# Fitting an antibody to a MazG-like domain

A tryptophan sits on a helix among leucines and charged side chains in the site examined here. The target is an NTP pyrophosphohydrolase MazG-like domain-containing protein, and the binder is an antibody Fv with heavy (HC) and light (LC) chains.

Target: MNIREFQQMIRDIYFHRDSQRGLERTFLWFVEEVGELSEALRKGKKEDIEEEFADVFAWLVSLANLAGVDLEKAALKKYPNKCPYCGKNPCECKKE

Starting design: VH: EVKLEESGGGLVQPGGSMKLSCAASGFTFSQRAMDWVRQSPEKGLEWVAEIAGIYSNYAIHYAESVKGRFTVSRDDSKSSVYLQMNSLRAEDTGIYYCSGLLSKYWGQGTLVTVSA VL: QVVLTQSPGIMSASPGEKVTITCSASSSVKLMYWFQQKPGTSPKLWIYSTSNLASGVPARFRGSGSGTSYSLTISRMEAEDAATYYCQQLLYLPLTFGGGTKLEIK

Predicted starting complex, target first:
Amino acid sequence: MNIREFQQMIRDIYFHRDSQRGLERTFLWFVEEVGELSEALRKGKKEDIEEEFADVFAWLVSLANLAGVDLEKAALKKYPNKCPYCGKNPCECKKE
Amino acid sequence: EVKLEESGGGLVQPGGSMKLSCAASGFTFSQRAMDWVRQSPEKGLEWVAEIAGIYSNYAIHYAESVKGRFTVSRDDSKSSVYLQMNSLRAEDTGIYYCSGLLSKYWGQGTLVTVSA
Amino acid sequence: QVVLTQSPGIMSASPGEKVTITCSASSSVKLMYWFQQKPGTSPKLWIYSTSNLASGVPARFRGSGSGTSYSLTISRMEAEDAATYYCQQLLYLPLTFGGGTKLEIK
């Protein structure tokens, strides 16, 4: 399953709810879910970490649907198997 | 530069109607939710209504106190949001603001006075 | 509905004093927003997402809190800080505001 297929799956499951909540409130819930991931990383329980990563990814994908963004296309446009700033893979930027 | 400007307020009798407008500029209006918020000395700041952007299917929500009496709408071609207020009551008196971008921007407000 | 309770309702502070305004939520809201309003003007976003200062807000302001308890702090009161401050939650419908705290300069 690729990113585009996952994005369509999330749209099929949740868009009717997400559209009622709207872009702005869905963004606030995404920020909250990132906080949940941060807490799971601090506690270190593997199962919780995996679940929070999945949740964060699903919320990000829902946001993309509410913003009209094709995530796979946007990501590959900026990161075409090389650093977007130096053009190298691996990256050779000198910033520490 | 984001700008919001409300208009259409004034004096109205109880039971009357009034339509407020808010003209917006400086952002991609069609993609963003817009809110109406009112302020009075008695109740302070009170959220009234919200209309979402195009990718959220223009979903609409109302405060319980105005549901059935007020209608929020938008015209993306004019970058404008509207509030049609019907069956007005004295408690609807206040300054009405439009706000957007997660309450980052507010207009200057338009006064609505509901009085016999 | 999430009820936001601000405390105190009114307070006075001398120049240079530390000021703390609190906002208590009836249930967890995760993030808090703060507005400054001066007479005859619309509210201005002052602090967003609990702790981030809006553009142009002096560094003497700080936001903090989590869950149901949030605060706005001014490390050293200045005359221009006299205003009414409101908290807001944006996570749950209906959107709700605190009742306001009027901050006066002595």
């Amino acid at each position: 399953m690729n990113i585009r297929e996952f994005q369509q799956m999330i749209r099929d499951i949740y868009f009717h709810r997400d559209s009622q909540r709207g872009l702005e409130r869905t963004f606030l819930w995404f920020v909250e879910e990132v906080g949940e991931l941060s807490e799971a990383l601090r506690k270190g329980k593997k199962e919780d970490i995996e679940e929070e990563f999945a949740d964060v990814f699903a919320w990000l994908v829902s946001l993309a649907n509410l913003a009209g963004v094709d995530l796979e296309k946007a990501a590959l446009k900026k990161y075409p198997n090389k650093c977007p700033y130096c053009g190298k893979n691996p990256c050779e930027c000198k910033k520490e | 530069e984001v700008k919001l400007e409300e208009s259409g307020g004034g004096l109205v009798q109880p039971g009357g109607s009034m339509k407020l407008s808010c003209a917006a500029s400086g952002f991609t209006f069609s993609q963003r939710a817009m809110d109406w918020v009112r302020q009075s000395p008695e109740k302070g700041l009170e959220w009234v209504a919200e209309i979402a952007g195009i990718y959220s299917n223009y979903a609409i929500h109302y405060a319980e106190s105005v549901k059935g009496r007020f209608t929020v709408s938008r015209d993306d071609s004019k970058s404008s949001v509207y509030l049609q207020m019907n069956s007005l009551r004295a408690e609807d008196t206040g300054i009405y603001y439009c706000s957007g971008l997660l309450s980052k921007y507010w207009g200057q407000g338009t006064l609505v006075t509901v009085s016999a | 509905q999430v009820v936001l309770t601000q405390s105190p309702g009114i307070m006075s502070a001398s120049p240079g004093e530390k000021v703390t305004i609190t906002c208590s939520a009836s249930s967890s809201v995760k993030l808090m927003y703060w507005f400054q309003q001066k007479p005859g003007t619309s509210p201005k976003l002052w602090i967003y997402s609990t702790s981030n200062l809006a553009s142009g807000v002096p560094a003497r302001f700080r936001g903090s809190g989590s869950g149901t308890s949030y605060s706005l702090t001014i490390s050293r009161m200045e005359a221009e800080d006299a205003a009414t401050y409101y908290c807001q939650q944006l996570l749950y419908l209906p959107l709700t505001f605190g009742g306001g705290t009027k901050l006066e300069i002595k």

All structures are predicted, and every effect comes from a model's rating of the interface, not from measurement. Numbering runs sequentially along each chain. Each variant is compared with the working design, the best so far. The starting design cannot be placed confidently on the target, so its contacts are unknown.

## 1. HC E50D and HC Y55V

Q: What happens when an acid shortens and a ring gives way to valine, both in CDR-H2?

A: Predicted binding is reduced. The variant has no reliable pose either, so contacts cannot explain the drop.

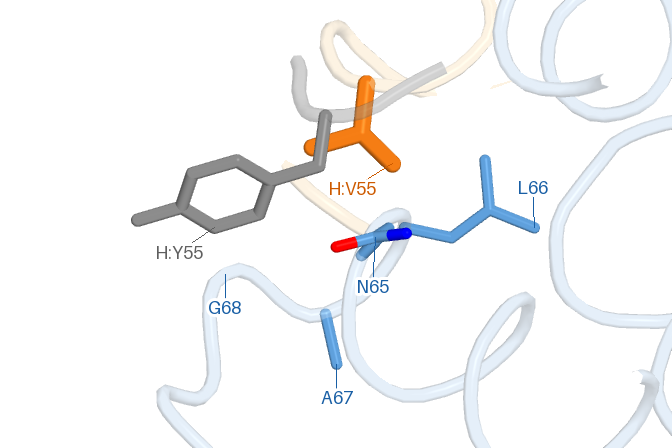
HC Y55V near target N65, L66, A67 and G68, with the old side chain gray, the new one orange and target residues blue. Each close-up shows one of several predicted models, with close polar atoms joined by dashes; a bond that most other predictions lack is treated as absent in the text.

## 2. HC A33R and HC L102N

Q: How does the design fare with a long cation in CDR-H1 and a polar amide in CDR-H3?

A: It underperforms in silico. Both positions become more polar, but the binding mode remains unresolved.

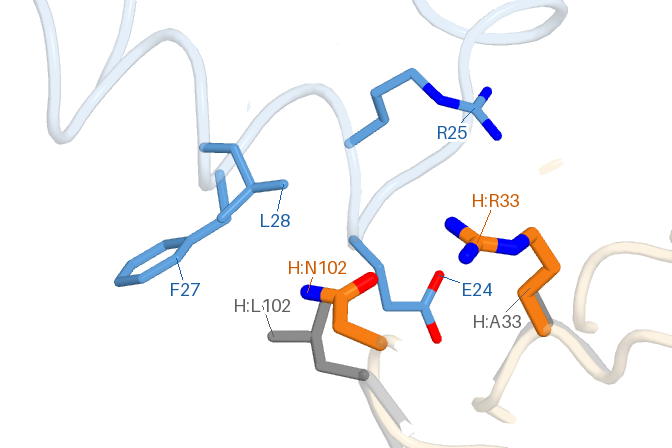
HC L102N and HC A33R beside target E24, R25, F27 and L28.

## 3. HC A33S and LC L31F

Q: What about adding a hydroxyl in CDR-H1 and an aromatic ring in CDR-L1?

A: This variant is expected to be a weaker binder. Its placement is uncertain, and the two effects cannot be separated.

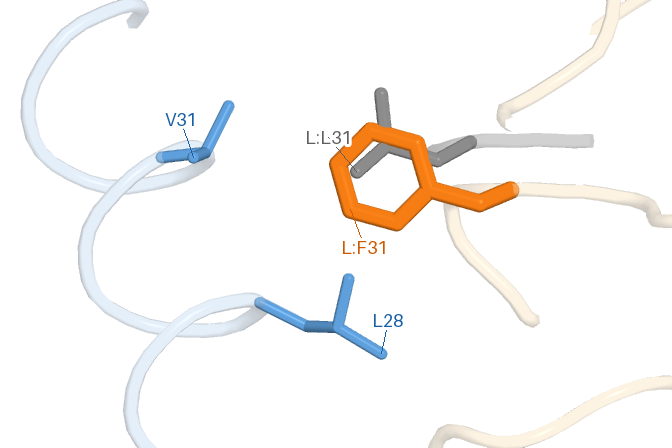
LC L31F with target L28 and V31.

## 4. HC L102V and LC Y92T

Q: Both CDR3 loops receive smaller, beta-branched residues; what follows?

A: By the model, binding becomes less likely, and no dependable pose emerges.

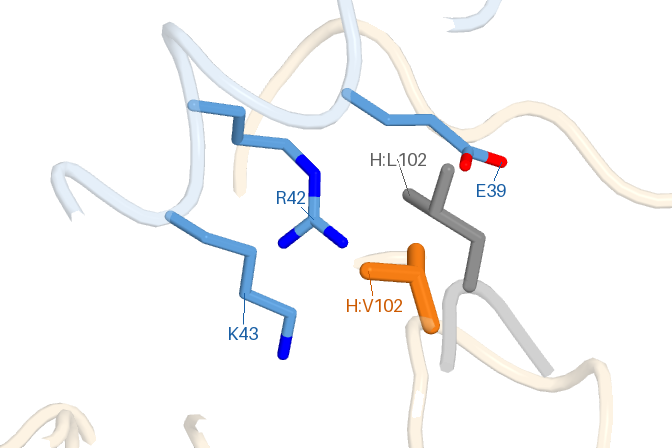
HC L102V near target E39, R42 and K43, with the old binder overlaid on the new pose.

## 5. HC Q31N and HC S56M

Q: Suppose an amide shortens in CDR-H1 while CDR-H2 gains a flexible, nonpolar side chain?

A: The pair underperforms in silico, with no trustworthy contacts to say why.

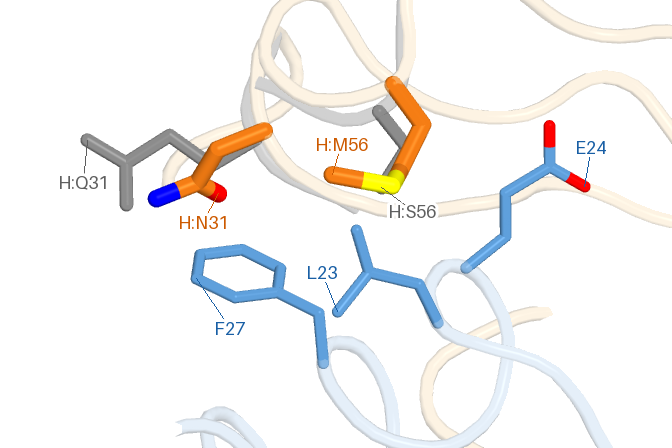
HC S56M and HC Q31N near target L23, E24 and F27, with the old binder overlaid on the new pose.

## 6. HC N57G and LC L95M

Q: What comes of removing a side chain in CDR-H2 and unbranching one in CDR-L3?

A: A weaker binder is expected. Glycine generally loosens a loop, but the pose is too doubtful to support that explanation.

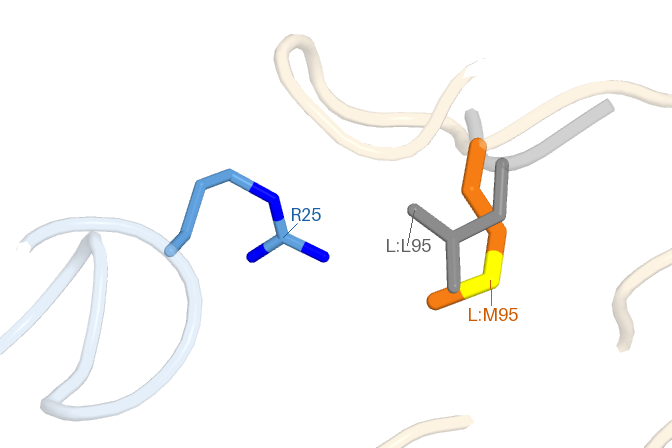
LC L95M beside target R25.

## 7. LC Y33H and LC L91F

Q: CDR-L1 gets a smaller ring and CDR-L3 a new one; which way does the prediction move?

A: Predicted binding is reduced, and the antibody still lacks a settled position.

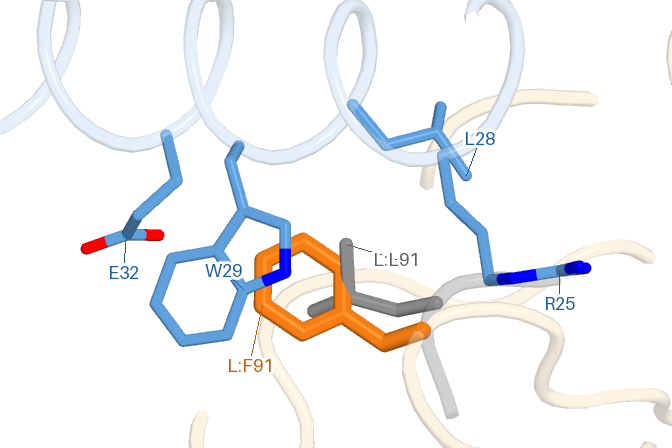
LC L91F with target R25, L28, W29 and E32.

## 8. LC Y92P and LC L93Q

Q: How does CDR-L3 respond to a backbone-restricting proline next to a polar glutamine?

A: The variant is less likely to bind, by the model. Two bulky, largely nonpolar side chains go, though any partners they had are unknown.

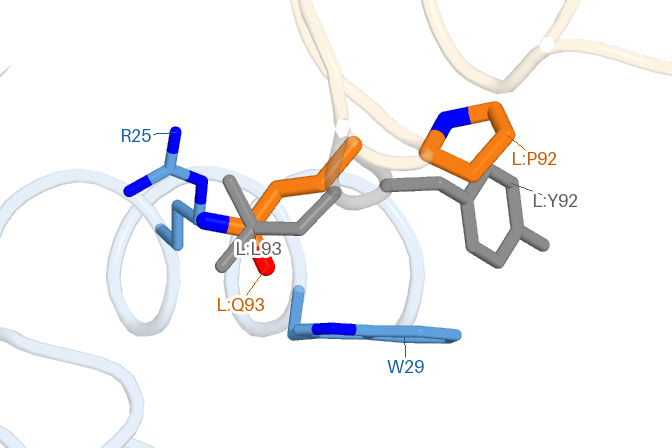
LC L93Q and LC Y92P near target R25 and W29.

## 9. HC A33P and HC Y55R

Q: And proline in CDR-H1, together with a positive charge in CDR-H2?

A: This combination underperforms in silico and yields no credible interface.

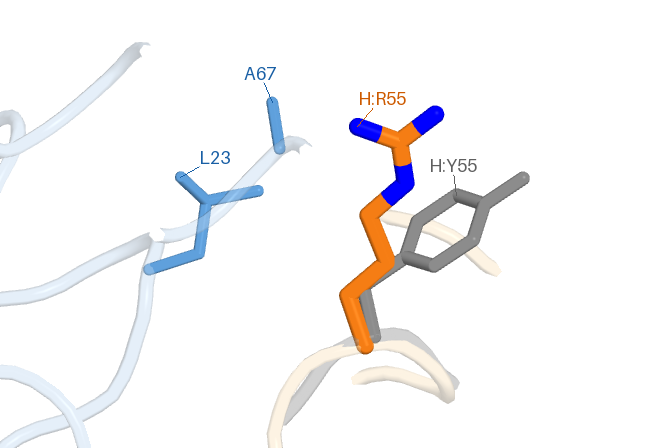
HC Y55R near target L23 and A67, with the old binder overlaid on the new pose.

## 10. HC R32Y and HC Y55N

Q: What if CDR-H1 trades its arginine for a ring while CDR-H2 trades a ring for an amide?

A: Predicted binding is reduced, with the pose still undetermined.

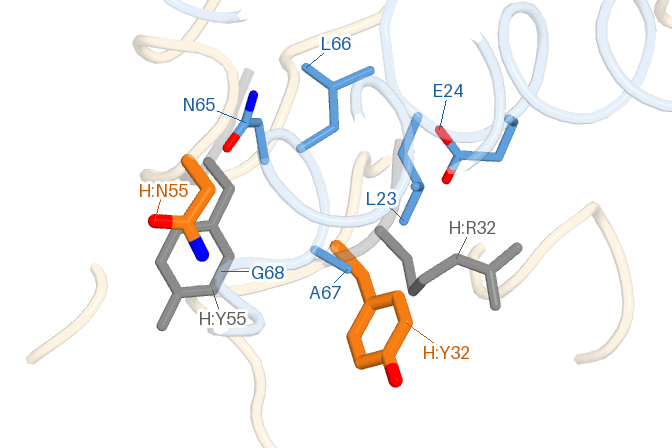
HC Y55N and HC R32Y with target L23, E24, N65, L66, A67 and G68.

## 11. HC R32L and LC L90R

Q: Arginine leaves CDR-H1 and appears in CDR-L3; what does moving the charge do?

A: The result is expected to be a weaker binder. No firm contacts account for it, and the starting sequence remains the working design.

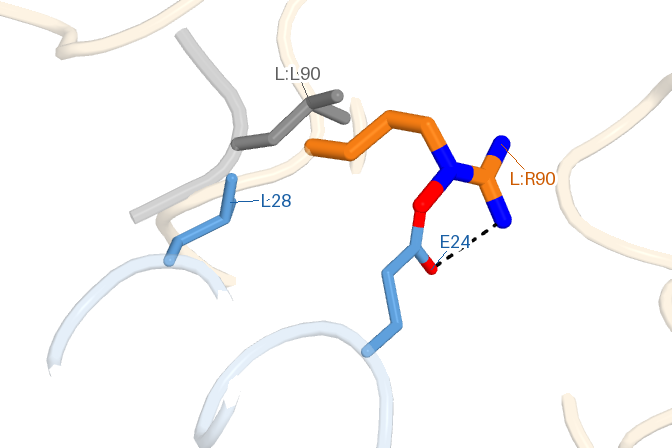
LC L90R beside target E24 and L28.

## 12. HC A52G and LC L90Y

Q: What happens when CDR-H2 loses a methyl group and a CDR-L3 leucine, also without known partners, becomes tyrosine?

A: Predicted binding is greatly improved, and this becomes the working design. A confident pose appears, with LC Y90 lying against target E24, R25 and L28. Tyrosine plausibly suits this mixed patch because its ring can cover leucine and the stems of charged side chains while its hydroxyl tolerates polar surroundings. HC G52 makes no consistent contact but may help the loop adjust, so the credit belongs to the pair.

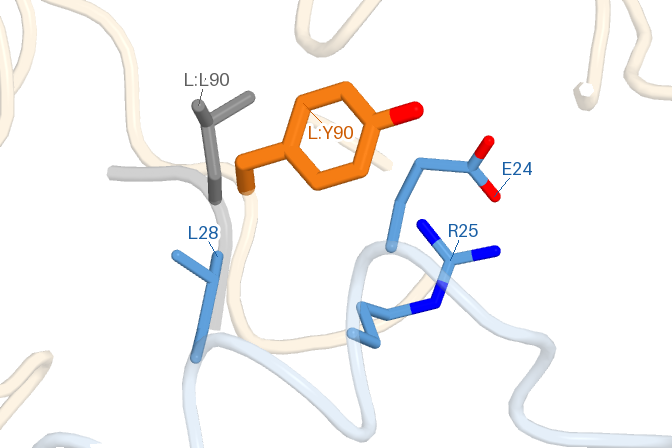
LC L90Y with target E24, R25 and L28.

## 13. HC A59S and LC L91Y

Q: HC A59 in CDR-H2 rests on target Q20, and LC L91 on target L28 and W29. What if both take hydroxyl-bearing side chains?

A: The variant underperforms badly in silico, and the confident pose is lost. Tyrosine may be too bulky and rigid beside the tryptophan, consistent with the phenylalanine in variant 7, although the serine could also be responsible.

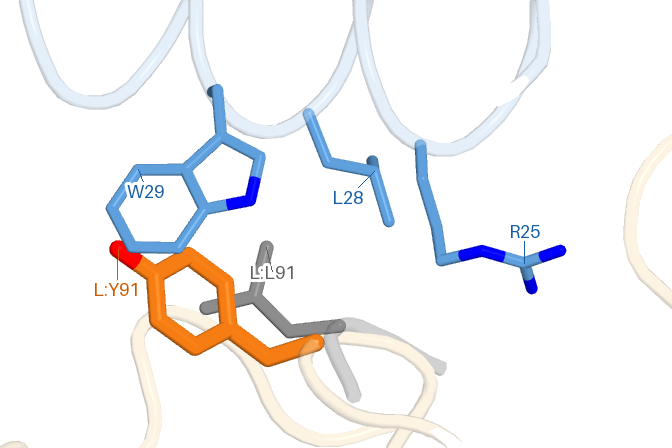
LC L91Y near target R25, L28 and W29, with the variant overlaid on the earlier design's pose.

## 14. HC Q31M and LC L91M

Q: HC Q31 only grazes target L23 and A67, while LC L91 meets target L28 and W29. How does methionine do in both places?

A: It is expected to give a stronger binder, and both substitutions are carried forward. HC M31 settles against target A67, and LC M91 keeps the leucine's partners, though LC K30 loses contact with target E32. A nonpolar side chain probably suits the alanine's methyl group better than an amide, but neither substitution is tested alone.

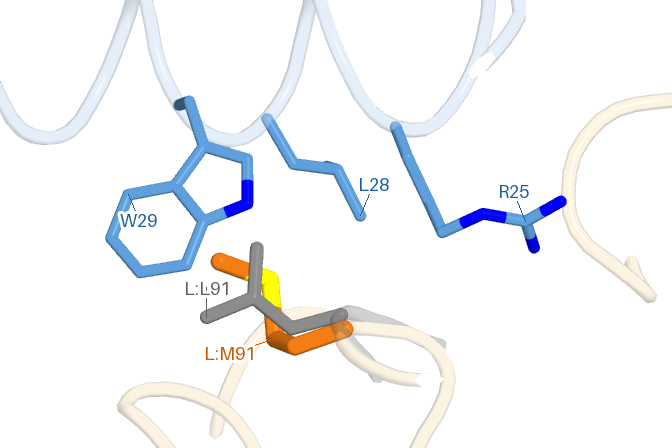
LC L91M with target R25, L28 and W29.

## 15. HC L102F and LC L31F

Q: HC L102 touches target E24 and L28, and LC L31 touches target L28. What do phenylalanines do here?

A: They outperform in silico and join the working design. Both keep the old contacts, while HC F102 also reaches target F27 and LC F31 reaches target V31. LC K30 regains target E32 and forms a salt bridge with it. Broader coverage of the helix's hydrophobic face is a likely reason. LC L31F also appears in the weaker variant 3, so its value may depend on the accompanying residues.

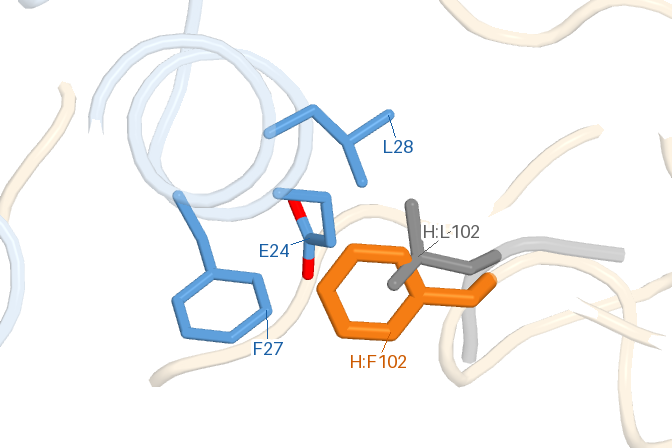
HC L102F with target E24, F27 and L28.

## 16. HC F102E and LC Y90W

Q: HC F102 covers target E24, F27 and L28, and LC Y90 covers target E24, R25 and L28. What follows from an acid at the first and a larger ring at the second?

A: By the model, the variant is less likely to bind, and it is set aside. HC E102 loses target F27 and only brushes E24 and L28, while LC W90 keeps target E24 and R25 but loses L28. Poorer burial of that leucine may be the cost, perhaps with repulsion between the two glutamates.

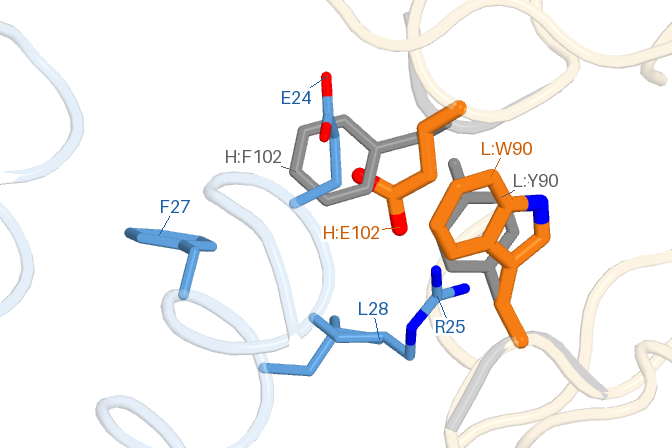
LC Y90W and HC F102E with target E24, R25, F27 and L28.

## 17. HC F102L and LC M91L

Q: HC F102 spans target E24, F27 and L28, and LC M91 lies on target L28 and W29. What if both revert to leucine?

A: Predicted binding is essentially unchanged, and the working design stays. HC L102 loses target F27, LC L91 keeps both partners, and LC K30 slips off target W29. Leucine seems adequate at both positions, which hints that HC M31 and LC F31 matter to the earlier gains, unless the reversions offset each other.

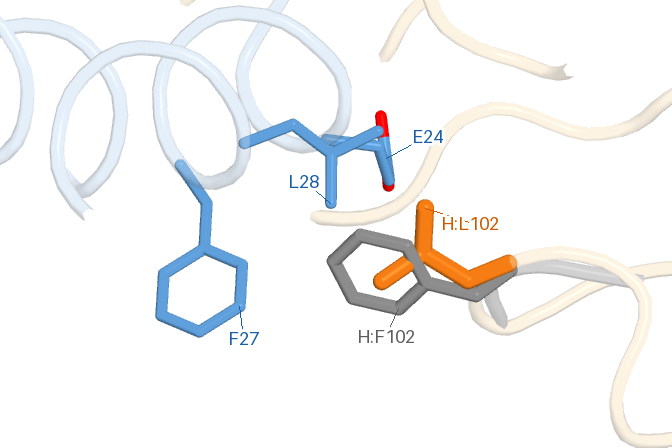
HC F102L with target E24, F27 and L28.

## 18. HC F102W and LC F31L

Q: What if HC F102, on target E24, F27 and L28, grows while LC F31, on target L28 and V31, shrinks?

A: The variant performs about equally in silico and is not adopted. HC W102 keeps all its predecessor's partners and adds a hydrogen bond to the backbone of target E24, while LC L31 loses target V31. The gain and loss may cancel, or both may be minor.

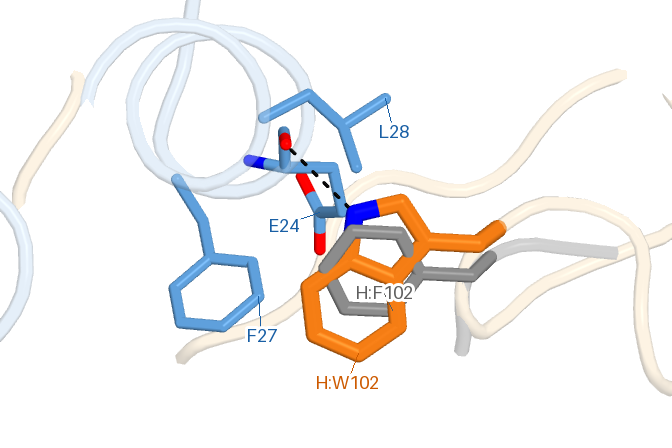
HC F102W with target E24, F27 and L28.

## What this target wants

The best design is variant 15, carrying HC Q31M, A52G and L102F with LC L31F, L90Y and L91M. It has a confident predicted interface and is expected to be a far stronger binder than the start.

Final design: VH: EVKLEESGGGLVQPGGSMKLSCAASGFTFSMRAMDWVRQSPEKGLEWVAEIGGIYSNYAIHYAESVKGRFTVSRDDSKSSVYLQMNSLRAEDTGIYYCSGLFSKYWGQGTLVTVSA VL: QVVLTQSPGIMSASPGEKVTITCSASSSVKFMYWFQQKPGTSPKLWIYSTSNLASGVPARFRGSGSGTSYSLTISRMEAEDAATYYCQQYMYLPLTFGGGTKLEIK

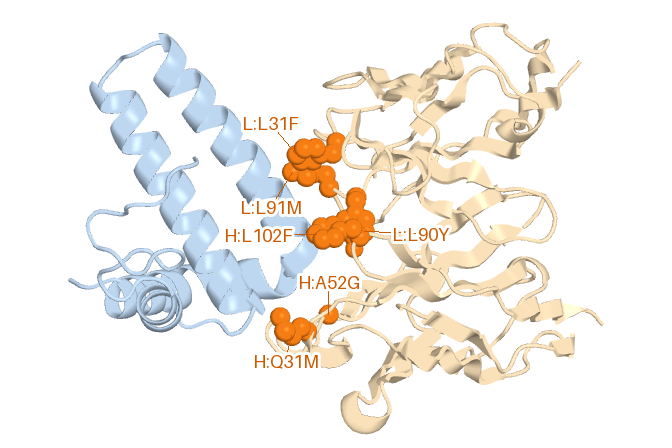
The whole final complex, with the target pale blue, the binder pale orange and side chains that differ from the start as orange spheres.

The predictions favor hydrophobic cover around target L28 and its neighbors F27, W29 and V31. That means tyrosine at LC 90, introduced with glycine at HC 52, and phenylalanine at LC 31. Methionine or leucine suits LC 91, and phenylalanine, leucine or tryptophan appears acceptable at HC 102. LC Y92 adds contact with target W29, and LC L93 with target R25.

Around this core, the modelled interface pairs opposite charges: HC R32 with target E24, HC E50 with target R25, and LC K30 with target E32. The backbone of HC A33 also hydrogen-bonds to target E24. At the edges, nonpolar HC M31 meets target A67, HC Y55 covers target L66 to G68, and HC A59 and H61 meet target Q20.

The predictions argue against charged or polar residues at HC 102, aromatic rings at LC 91, arginine or tryptophan at LC 90, and replacing HC R32, A33 or Y55. Each warning rests on paired substitutions, many without a reliable pose, and remains tentative.